Side-chain substitutions in a minibinder against a Rhodococcus DUF7352 protein

The target is a DUF7352 domain-containing protein from Rhodococcus, and the starting design is a 71-residue minibinder.

Target sequence: MSLHHENQRAAAGGYPAQPARTGRAVGRTNIEITDTVTVELPARSRLLHVAPCRQNPDTHIDVWFEFPDQPTPMRVHTFHIEGTGHPLVDDALYVGTAVCPNGLVWHVYLDASTTSVQ

Starting design: MTEEEFEKILKWAIYQNSKSKKVRIPEDILKKIIKEMFEKGLTKNKMLVEIAKLFKKYGVEADLSNNFIIR

Backbone model:
């Protein structure tokens, strides 16, 4: 991966160089809407977004994450899912909010004690 | 789920049902159904999901974006 800053050379003046690639990709997983749920994701994953699961939007949440695009050890990630007004778990990092079509609103937090995020 | 959490959810569901301008589930029936969910061991969030399904099934008009923390 030594070449993040390396760009393709401009071929014929005025044509933009293609951007360098980061060596990372975006993945998606889903989690059931319960109180606390664990998922194995690659080490050095960065959480990006949550939304109601496309197939099961009233019962599951899709979670997108950025991860190294190479063989990488898996790490356990613990999510805490709370409705609006629910008391929050200590030492958790906000990921996002899913507004589900059934009208329920879920705020997703990542337990800081179970990951190297931060 | 704690008994305190269950009582809050129950009060919230009764309140939402009572506000419906369309259909209301008879309160004694609503309480029985929610108590059965608790006895089955549903977690807090799963119970809320099931209550949302129940309200949709019977046509109860509720604002589910406003949760059970009403003091």
């Amino acid at each position: 991966m030594s070449l993040h800053h390396e760009n393709q050379r401009a071929a014929a003046g005025g044509y933009p160089a293609q951007p360098a690639r980061t060596g990372r990709a975006v993945g998606r997983t889903n989690i059931e809407i319960t109180d606390t749920v664990t998922v194995e994701l690659p080490a050095r994953s960065r959480l990006l977004h949550v939304a109601p699961c496309r197939q099961n939007p009233d019962t599951h949440i899709d979670v997108w994450f950025e991860f190294p695009d190479q063989p990488t050890p898996m790490r356990v990630h613990t999510f805490h899912i709370e409705g609006t007004g629910h008391p929050l778990v200590d030492d958790a990092l906000y990921v996002g909010t899913a507004v589900c079509p059934n009208g329920l609103v879920w705020h997703v937090y990542l337990d800081a004690s179970t990951t190297s995020v931060q | 789920m704690t008994e305190e959490e269950f009582e809050k959810i129950l009060k919230w569901a009764i309140y939402q049902n009572s506000k419906s301008k369309k259909v209301r589930i008879p309160e004694d029936i609503l309480k029985k159904i929610i108590k059965e969910m608790f006895e089955k061991g549903l977690t807090k969030n799963k119970m809320l999901v099931e209550i949302a399904k129940l309200f949709k099934k019977y046509g109860v008009e509720a604002d589910l974006s406003n949760n059970f923390i009403i003091r």

The binder sits on the target through its third helix and the flanking loops. Its Thr43, Lys44, Asn45 and Lys46 meet target Glu32, Thr34 and Asp35, with Lys44 also reaching Glu82 and His86. Further along, binder Leu48, Ala52, Leu64 and Ser65 lie against the target stretch from Asn102 to Trp106, while binder Asn67 and Phe68 touch target Thr84 and His86.

All structures and binding outcomes here are computed predictions, not experimental measurements. Each mutant is made from, and compared with, the best binder design so far, called the parent sequence.

1. With K44Q, A52I and F68Q together, the predicted interaction suffers. In helix 3, Gln44 lacks the lysine's salt bridge to target Glu82 and hydrogen bond to His86. In the loop, Gln68 gives up the aromatic packing on His86, while the helical Ile52 still rests on target Asn102 and Leu104. A looser hold on His86 is a plausible cause, but no single substitution can be blamed.

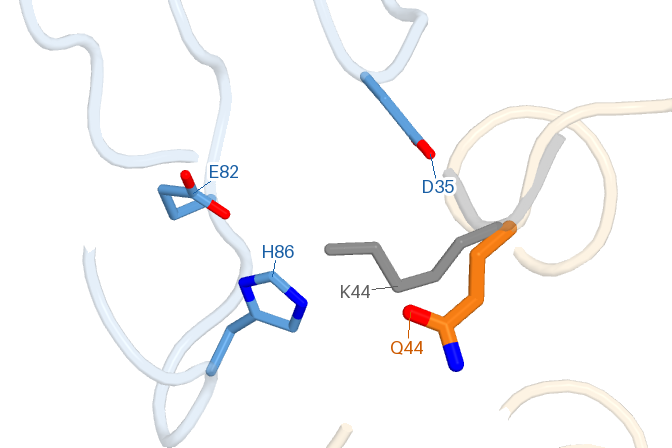
K44Q beside target Asp35, Glu82 and His86, with the old side chain gray, the new one orange and target residues blue. Here and below, any dashes link polar atoms that lie close in one sampled model; the description keeps to bonds found in a majority of the models.

2. The A52F and F68L substitutions severely compromise predicted affinity, and the mutant cannot be placed reliably on the target. A phenyl ring may be too bulky where Ala52 meets target Asn102 and Leu104, although the loss of the Phe68 ring beside His86 could also contribute.

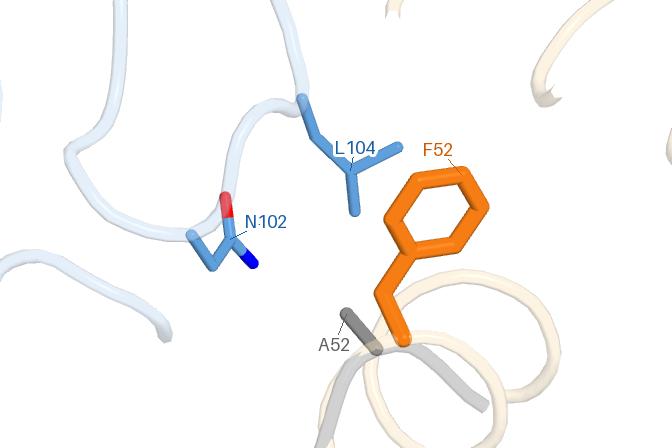
A52F with target Asn102 and Leu104.

3. Once T43E and S65K are made, the modelled interaction is undermined. Thr43, just before helix 3, hydrogen-bonds to target Thr34. Glu43 bonds instead to the backbone of Asp35, bringing like charges together. In the other loop, Lys65 loses the serine's main-chain hydrogen bond to target Gly103. Either change could outweigh the new contacts made by binder Asn67.

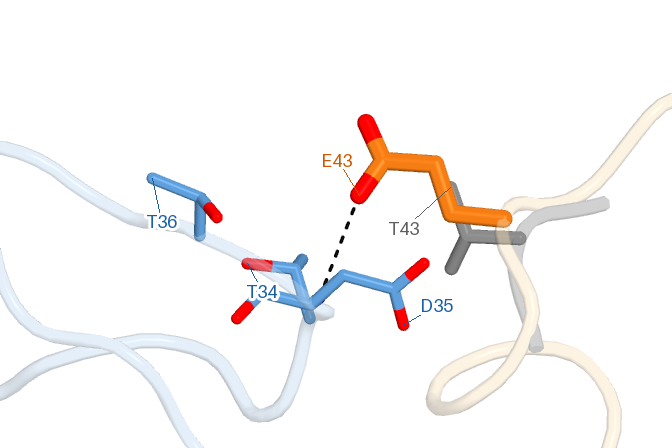
T43E with target Thr34, Asp35 and Thr36.

4. Benchmarked against the parent sequence, I69L ranks about equally for predicted binding. Ile69, in the C-terminal loop, has no persistent contact, whereas leucine packs against target His86, and binder Asn67 gains a hydrogen bond to that residue. Added contacts need not bring an advantage, and the substitution is not kept.

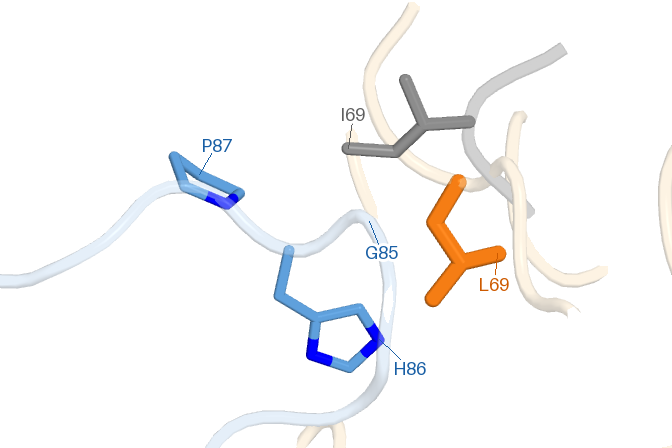
I69L with target Gly85, His86 and Pro87.

5. The N45K mutant is predicted to be a weaker binder than the parent sequence. In helix 3, Asn45 hydrogen-bonds to target Asp35 and the backbones of Thr34 and Ile81, and packs against Trp106. With lysine, no dependable binding arrangement emerges. A short amide can both donate and accept hydrogen bonds, which probably suits this site better than a long cation, even beside an aspartate.

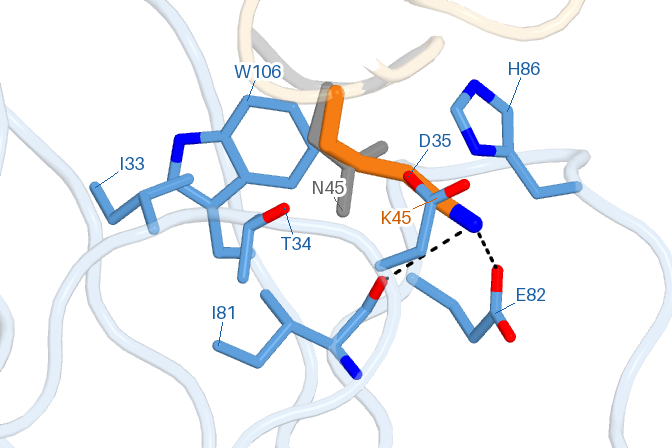
N45K among target Thr34, Asp35, Ile81 and Trp106.

6. With N67Q, the predicted interaction benefits. Asn67 merely rests against target Thr84. Gln67 hydrogen-bonds to the Thr84 backbone through both its side chain and its main chain, and packs on Gly83 and Leu104. The main chain of binder Ser65 also bonds to Thr84. The extra methylene appears to let the loop settle more closely, and this mutant becomes the parent sequence.

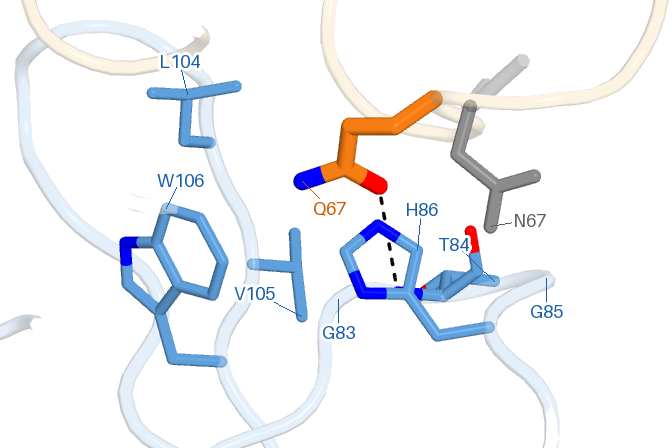
N67Q with target Gly83, Thr84, Leu104 and Trp106.

7. The loop substitutions L64M, S65P and Q67N compromise predicted affinity. Met64 packs on target Gly103 and Leu104 as leucine does. Pro65, which has no backbone NH, loses the hydrogen bond to Thr84, and Asn67 only grazes the surface. The result agrees with the preference for glutamine in mutant 6, though proline may add its own cost.

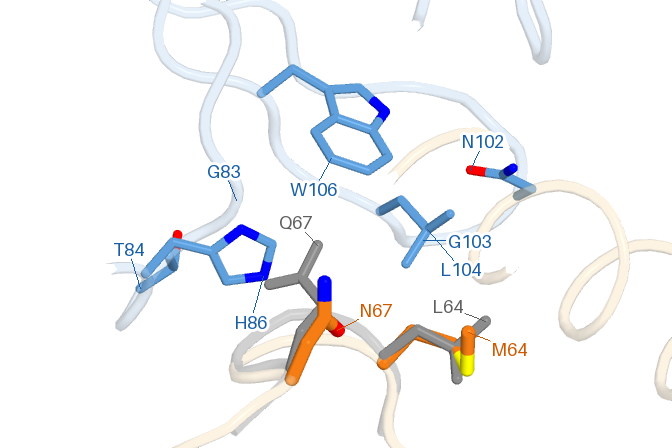
Q67N and L64M with target Thr84, Gly103, Leu104 and Trp106.

8. Once S65E is made, the modelled interaction is preserved at about the level of the parent sequence. Glutamate replaces the serine's main-chain bond to target Thr84 with a side-chain bond, and packs on Thr84 and Val105. Binder Gln67 gains a bond to His86 but loses its side-chain bond to Thr84, and binder Ala52 leaves Asn102. Gains and losses seem to cancel, and Ser65 stays for now.

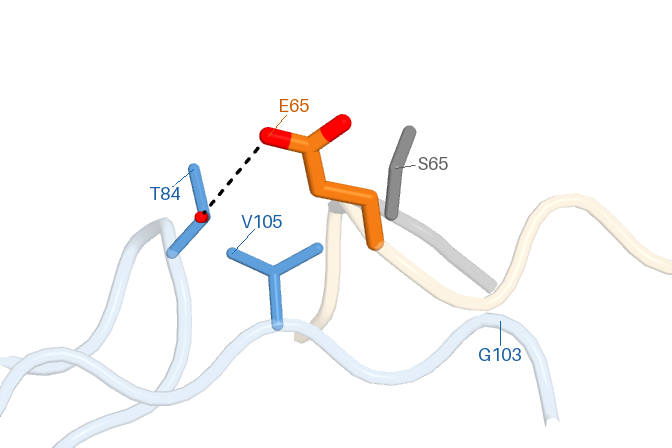
S65E with target Thr84, Gly103 and Val105.

9. Set against the parent sequence, V49M with Q67V ranks far lower for predicted binding and yields no trustworthy complex. Val49, in helix 3, lightly brushes target Ile33, Asp58, Thr59, Leu104 and Trp106, where methionine may be crowded. Val67 has no amide to bond with the Thr84 backbone. The two effects cannot be separated.

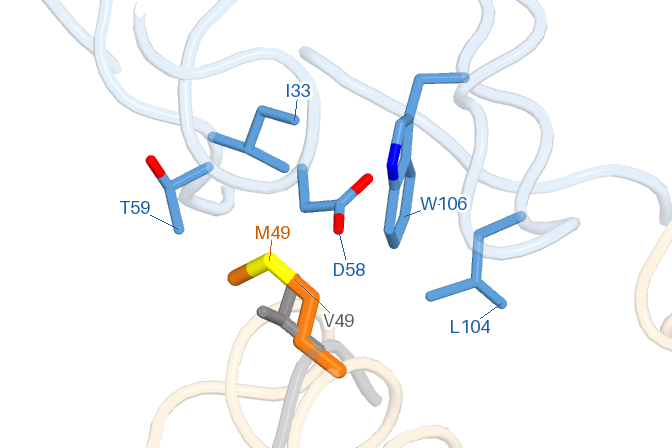
V49M with target Ile33, Asp58, Thr59, Leu104 and Trp106.

10. The M47L mutant is predicted to bind much like the parent sequence. Although position 47 lies in helix 3, neither side chain engages the target, so a conservative hydrophobic exchange is plausibly silent. Binder Lys44 loses its hydrogen bond to target His86 at no evident cost. Met47 is retained.

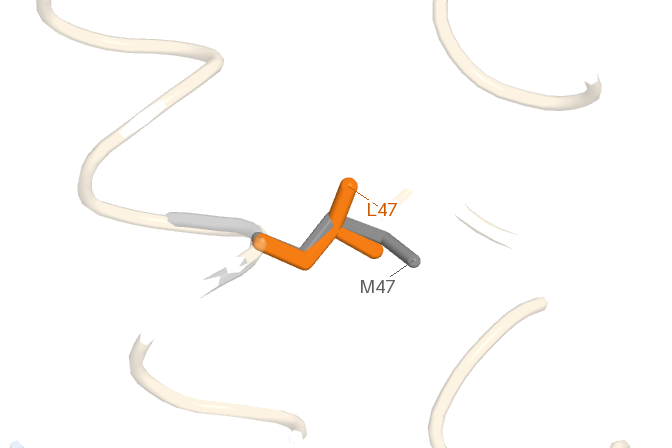
M47L, with no target residue near enough to be drawn.

11. With F6Y, L48A and S65E, the predicted interaction benefits. Position 6, in helix 1, stays clear of the target, and Ala48 still packs on target Trp106 despite its smaller size. Glu65 lies against Thr84 and Val105 and pairs main chains with Gly103. Binder Gln67 shifts toward target His86, and Ile69 meets Gly85. Since S65E alone is neutral, the gain probably needs at least one of the other substitutions. All three enter the parent sequence.

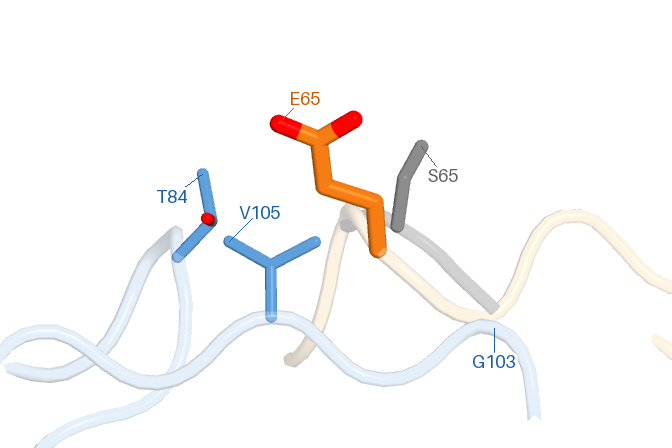
S65E with target Thr84, Gly103 and Val105.

12. The K44D and E65K substitutions sharply compromise predicted affinity, leaving the binder's position unresolved. Lys44 packs on target Asp35 and forms a salt bridge with Glu82, so an aspartate there would likely be repelled. The second charge reversal removes the glutamate lying on Thr84 and Val105 and may contribute too.

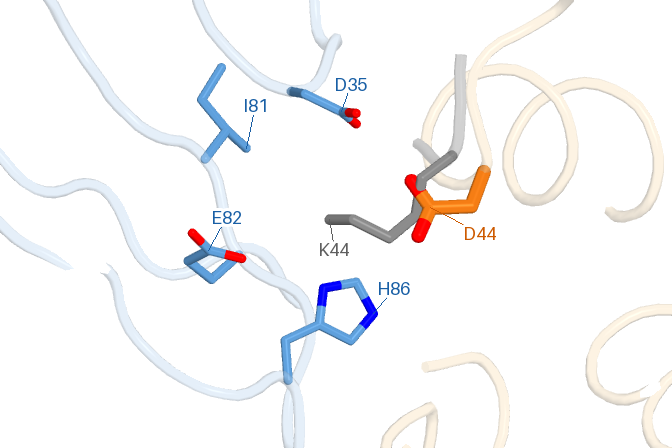
K44D with target Asp35, Ile81, Glu82 and His86.

13. Once I9V and F38Y are made, the modelled interaction is strengthened. These positions, in helices 1 and 2, have no lasting target contact before or after. Elsewhere, binder Trp12 now packs on target Leu104 and Glu65 hydrogen-bonds to Thr84. However, binder Lys44 loses its salt bridge, Leu64 leaves Gly103, Phe68 leaves His86, and Glu5 approaches the like-charged Asp35. The contacts do not clearly explain the gain, which may reflect repacking within the binder. Both substitutions are carried forward.

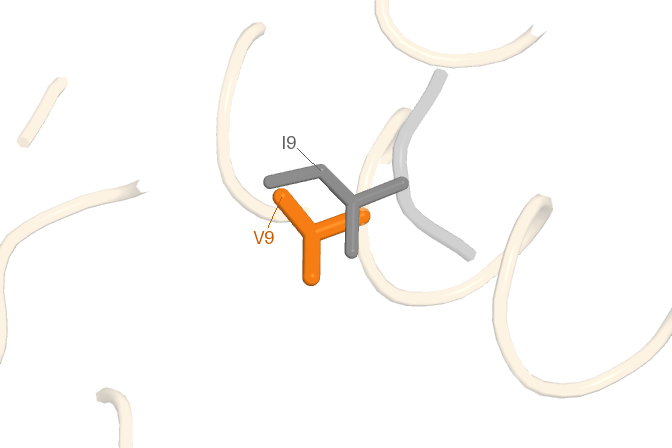
I9V, with no target residue near enough to be drawn.

14. Benchmarked against the parent sequence, K44E with A52R ranks far lower for predicted binding, with no reliable docking. As in mutant 12, an acid at position 44 would face target Asp35 and Glu82. Arginine also brings bulk and charge to the spot where Ala52 meets the hydrophobic Leu104. Either could be responsible.

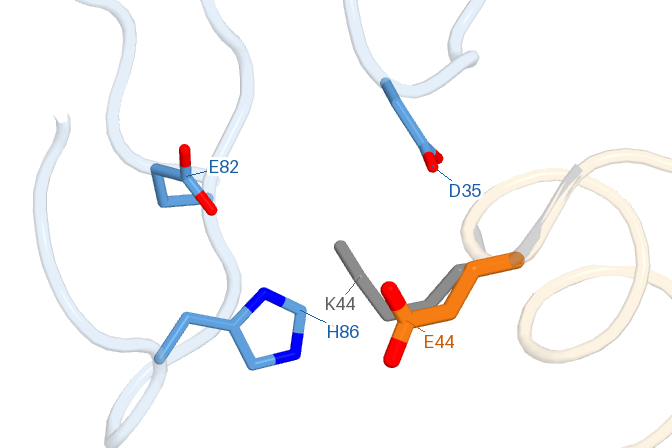
K44E with target Asp35, Glu82 and His86, the mutant being superimposed on the earlier design's pose.

15. The mutant carrying K46L and A52G is predicted to be a far weaker binder than the parent sequence. Leu46 still packs on target Thr34 but cannot form the salt bridge to Glu32. Gly52 loses the contact with Leu104 and may destabilize helix 3. Binder Trp12 also leaves Leu104, and Ile70 and Arg71 release target His86 and Gly85. A restored salt bridge between Lys44 and target Glu82 evidently does not compensate.

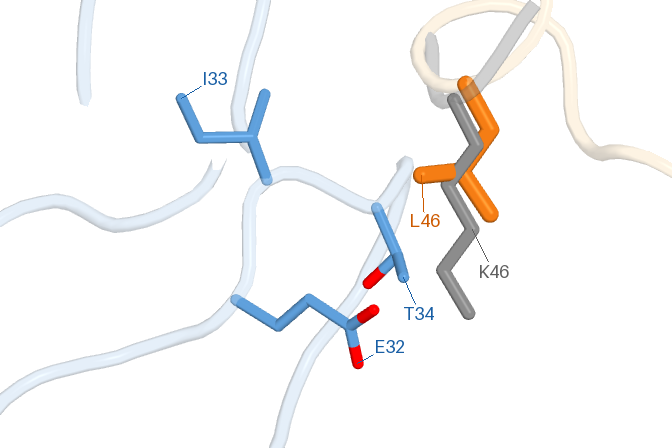
K46L with target Glu32, Ile33 and Thr34.

16. With K46H, the predicted interaction suffers. Histidine keeps the packing on target Thr34 but offers Glu32 only a hydrogen bond, and binder Ile70 and Arg71 again lose their contacts. Because histidine is mostly neutral, this single substitution suggests that a full positive charge on a long side chain is what suits Glu32.

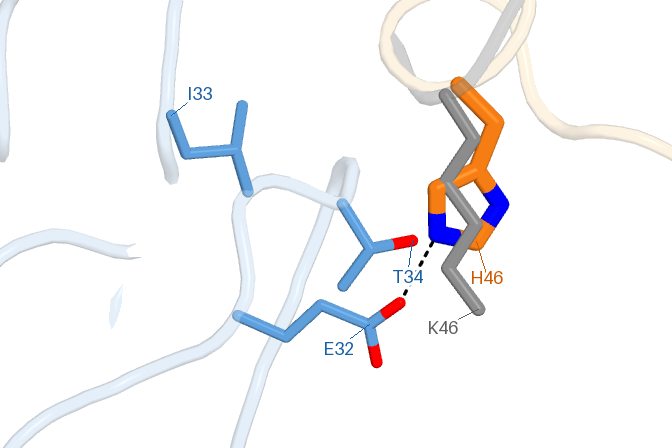
K46H with target Glu32, Ile33 and Thr34.

17. The E65N substitution compromises predicted affinity. Asparagine keeps the hydrogen bond to target Thr84 and the packing on Val105, but loses the packing on Thr84 and the main-chain bond to Gly103. Binder Trp12, Ile70 and Arg71 disengage, while Lys44, Leu64 and Phe68 recover earlier contacts. Size alone is an unlikely explanation, since serine matches glutamate in mutant 8. The cost may instead come from how the whole loop settles.

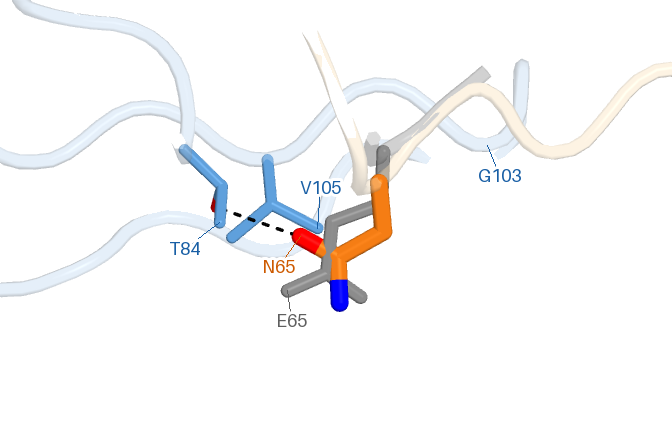
E65N with target Thr84, Gly103 and Val105.

The best design overall is mutant 13, which carries F6Y, I9V, F38Y, L48A, S65E and N67Q. It is predicted to bind far better than the starting design, and its interface is modelled with confidence.

Final design: MTEEEYEKVLKWAIYQNSKSKKVRIPEDILKKIIKEMYEKGLTKNKMAVEIAKLFKKYGVEADLENQFIIR

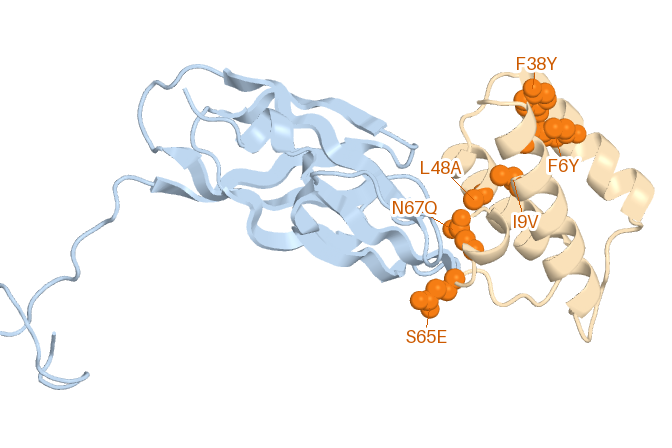
The final complex, with the target pale blue, the binder pale orange and side chains that differ from the start as orange spheres.

Against this target, the predictions favor a polar anchor at the start of helix 3: Asn45 bonded to target Asp35 and the backbones of Thr34 and Ile81, and Lys46 paired with Glu32. Grouped substitutions also point to keeping Thr43 and Lys44 and to avoiding acids at those positions, although the salt bridge to target Glu82 appears dispensable. Facing target Trp106 and Leu104, the favored design has alanine at positions 48 and 52, with Trp12 and Leu64 adding hydrophobic contact. Every mutant with a larger residue or glycine at 52 fares worse, though always alongside other substitutions.

In the C-terminal loop, the predictions favor glutamine at 67 and glutamate at 65, where serine is also tolerated in an earlier parent sequence. These residues bond to target Thr84, His86 and Gly103, while binder Phe68, Ile70 and Arg71 cover Gly85 and His86. Asparagine at 65 or 67 is disfavored, as are, less certainly, lysine or proline at 65 and valine at 67. Conservative substitutions away from the interface can also improve predicted binding, so contacts alone are an incomplete guide.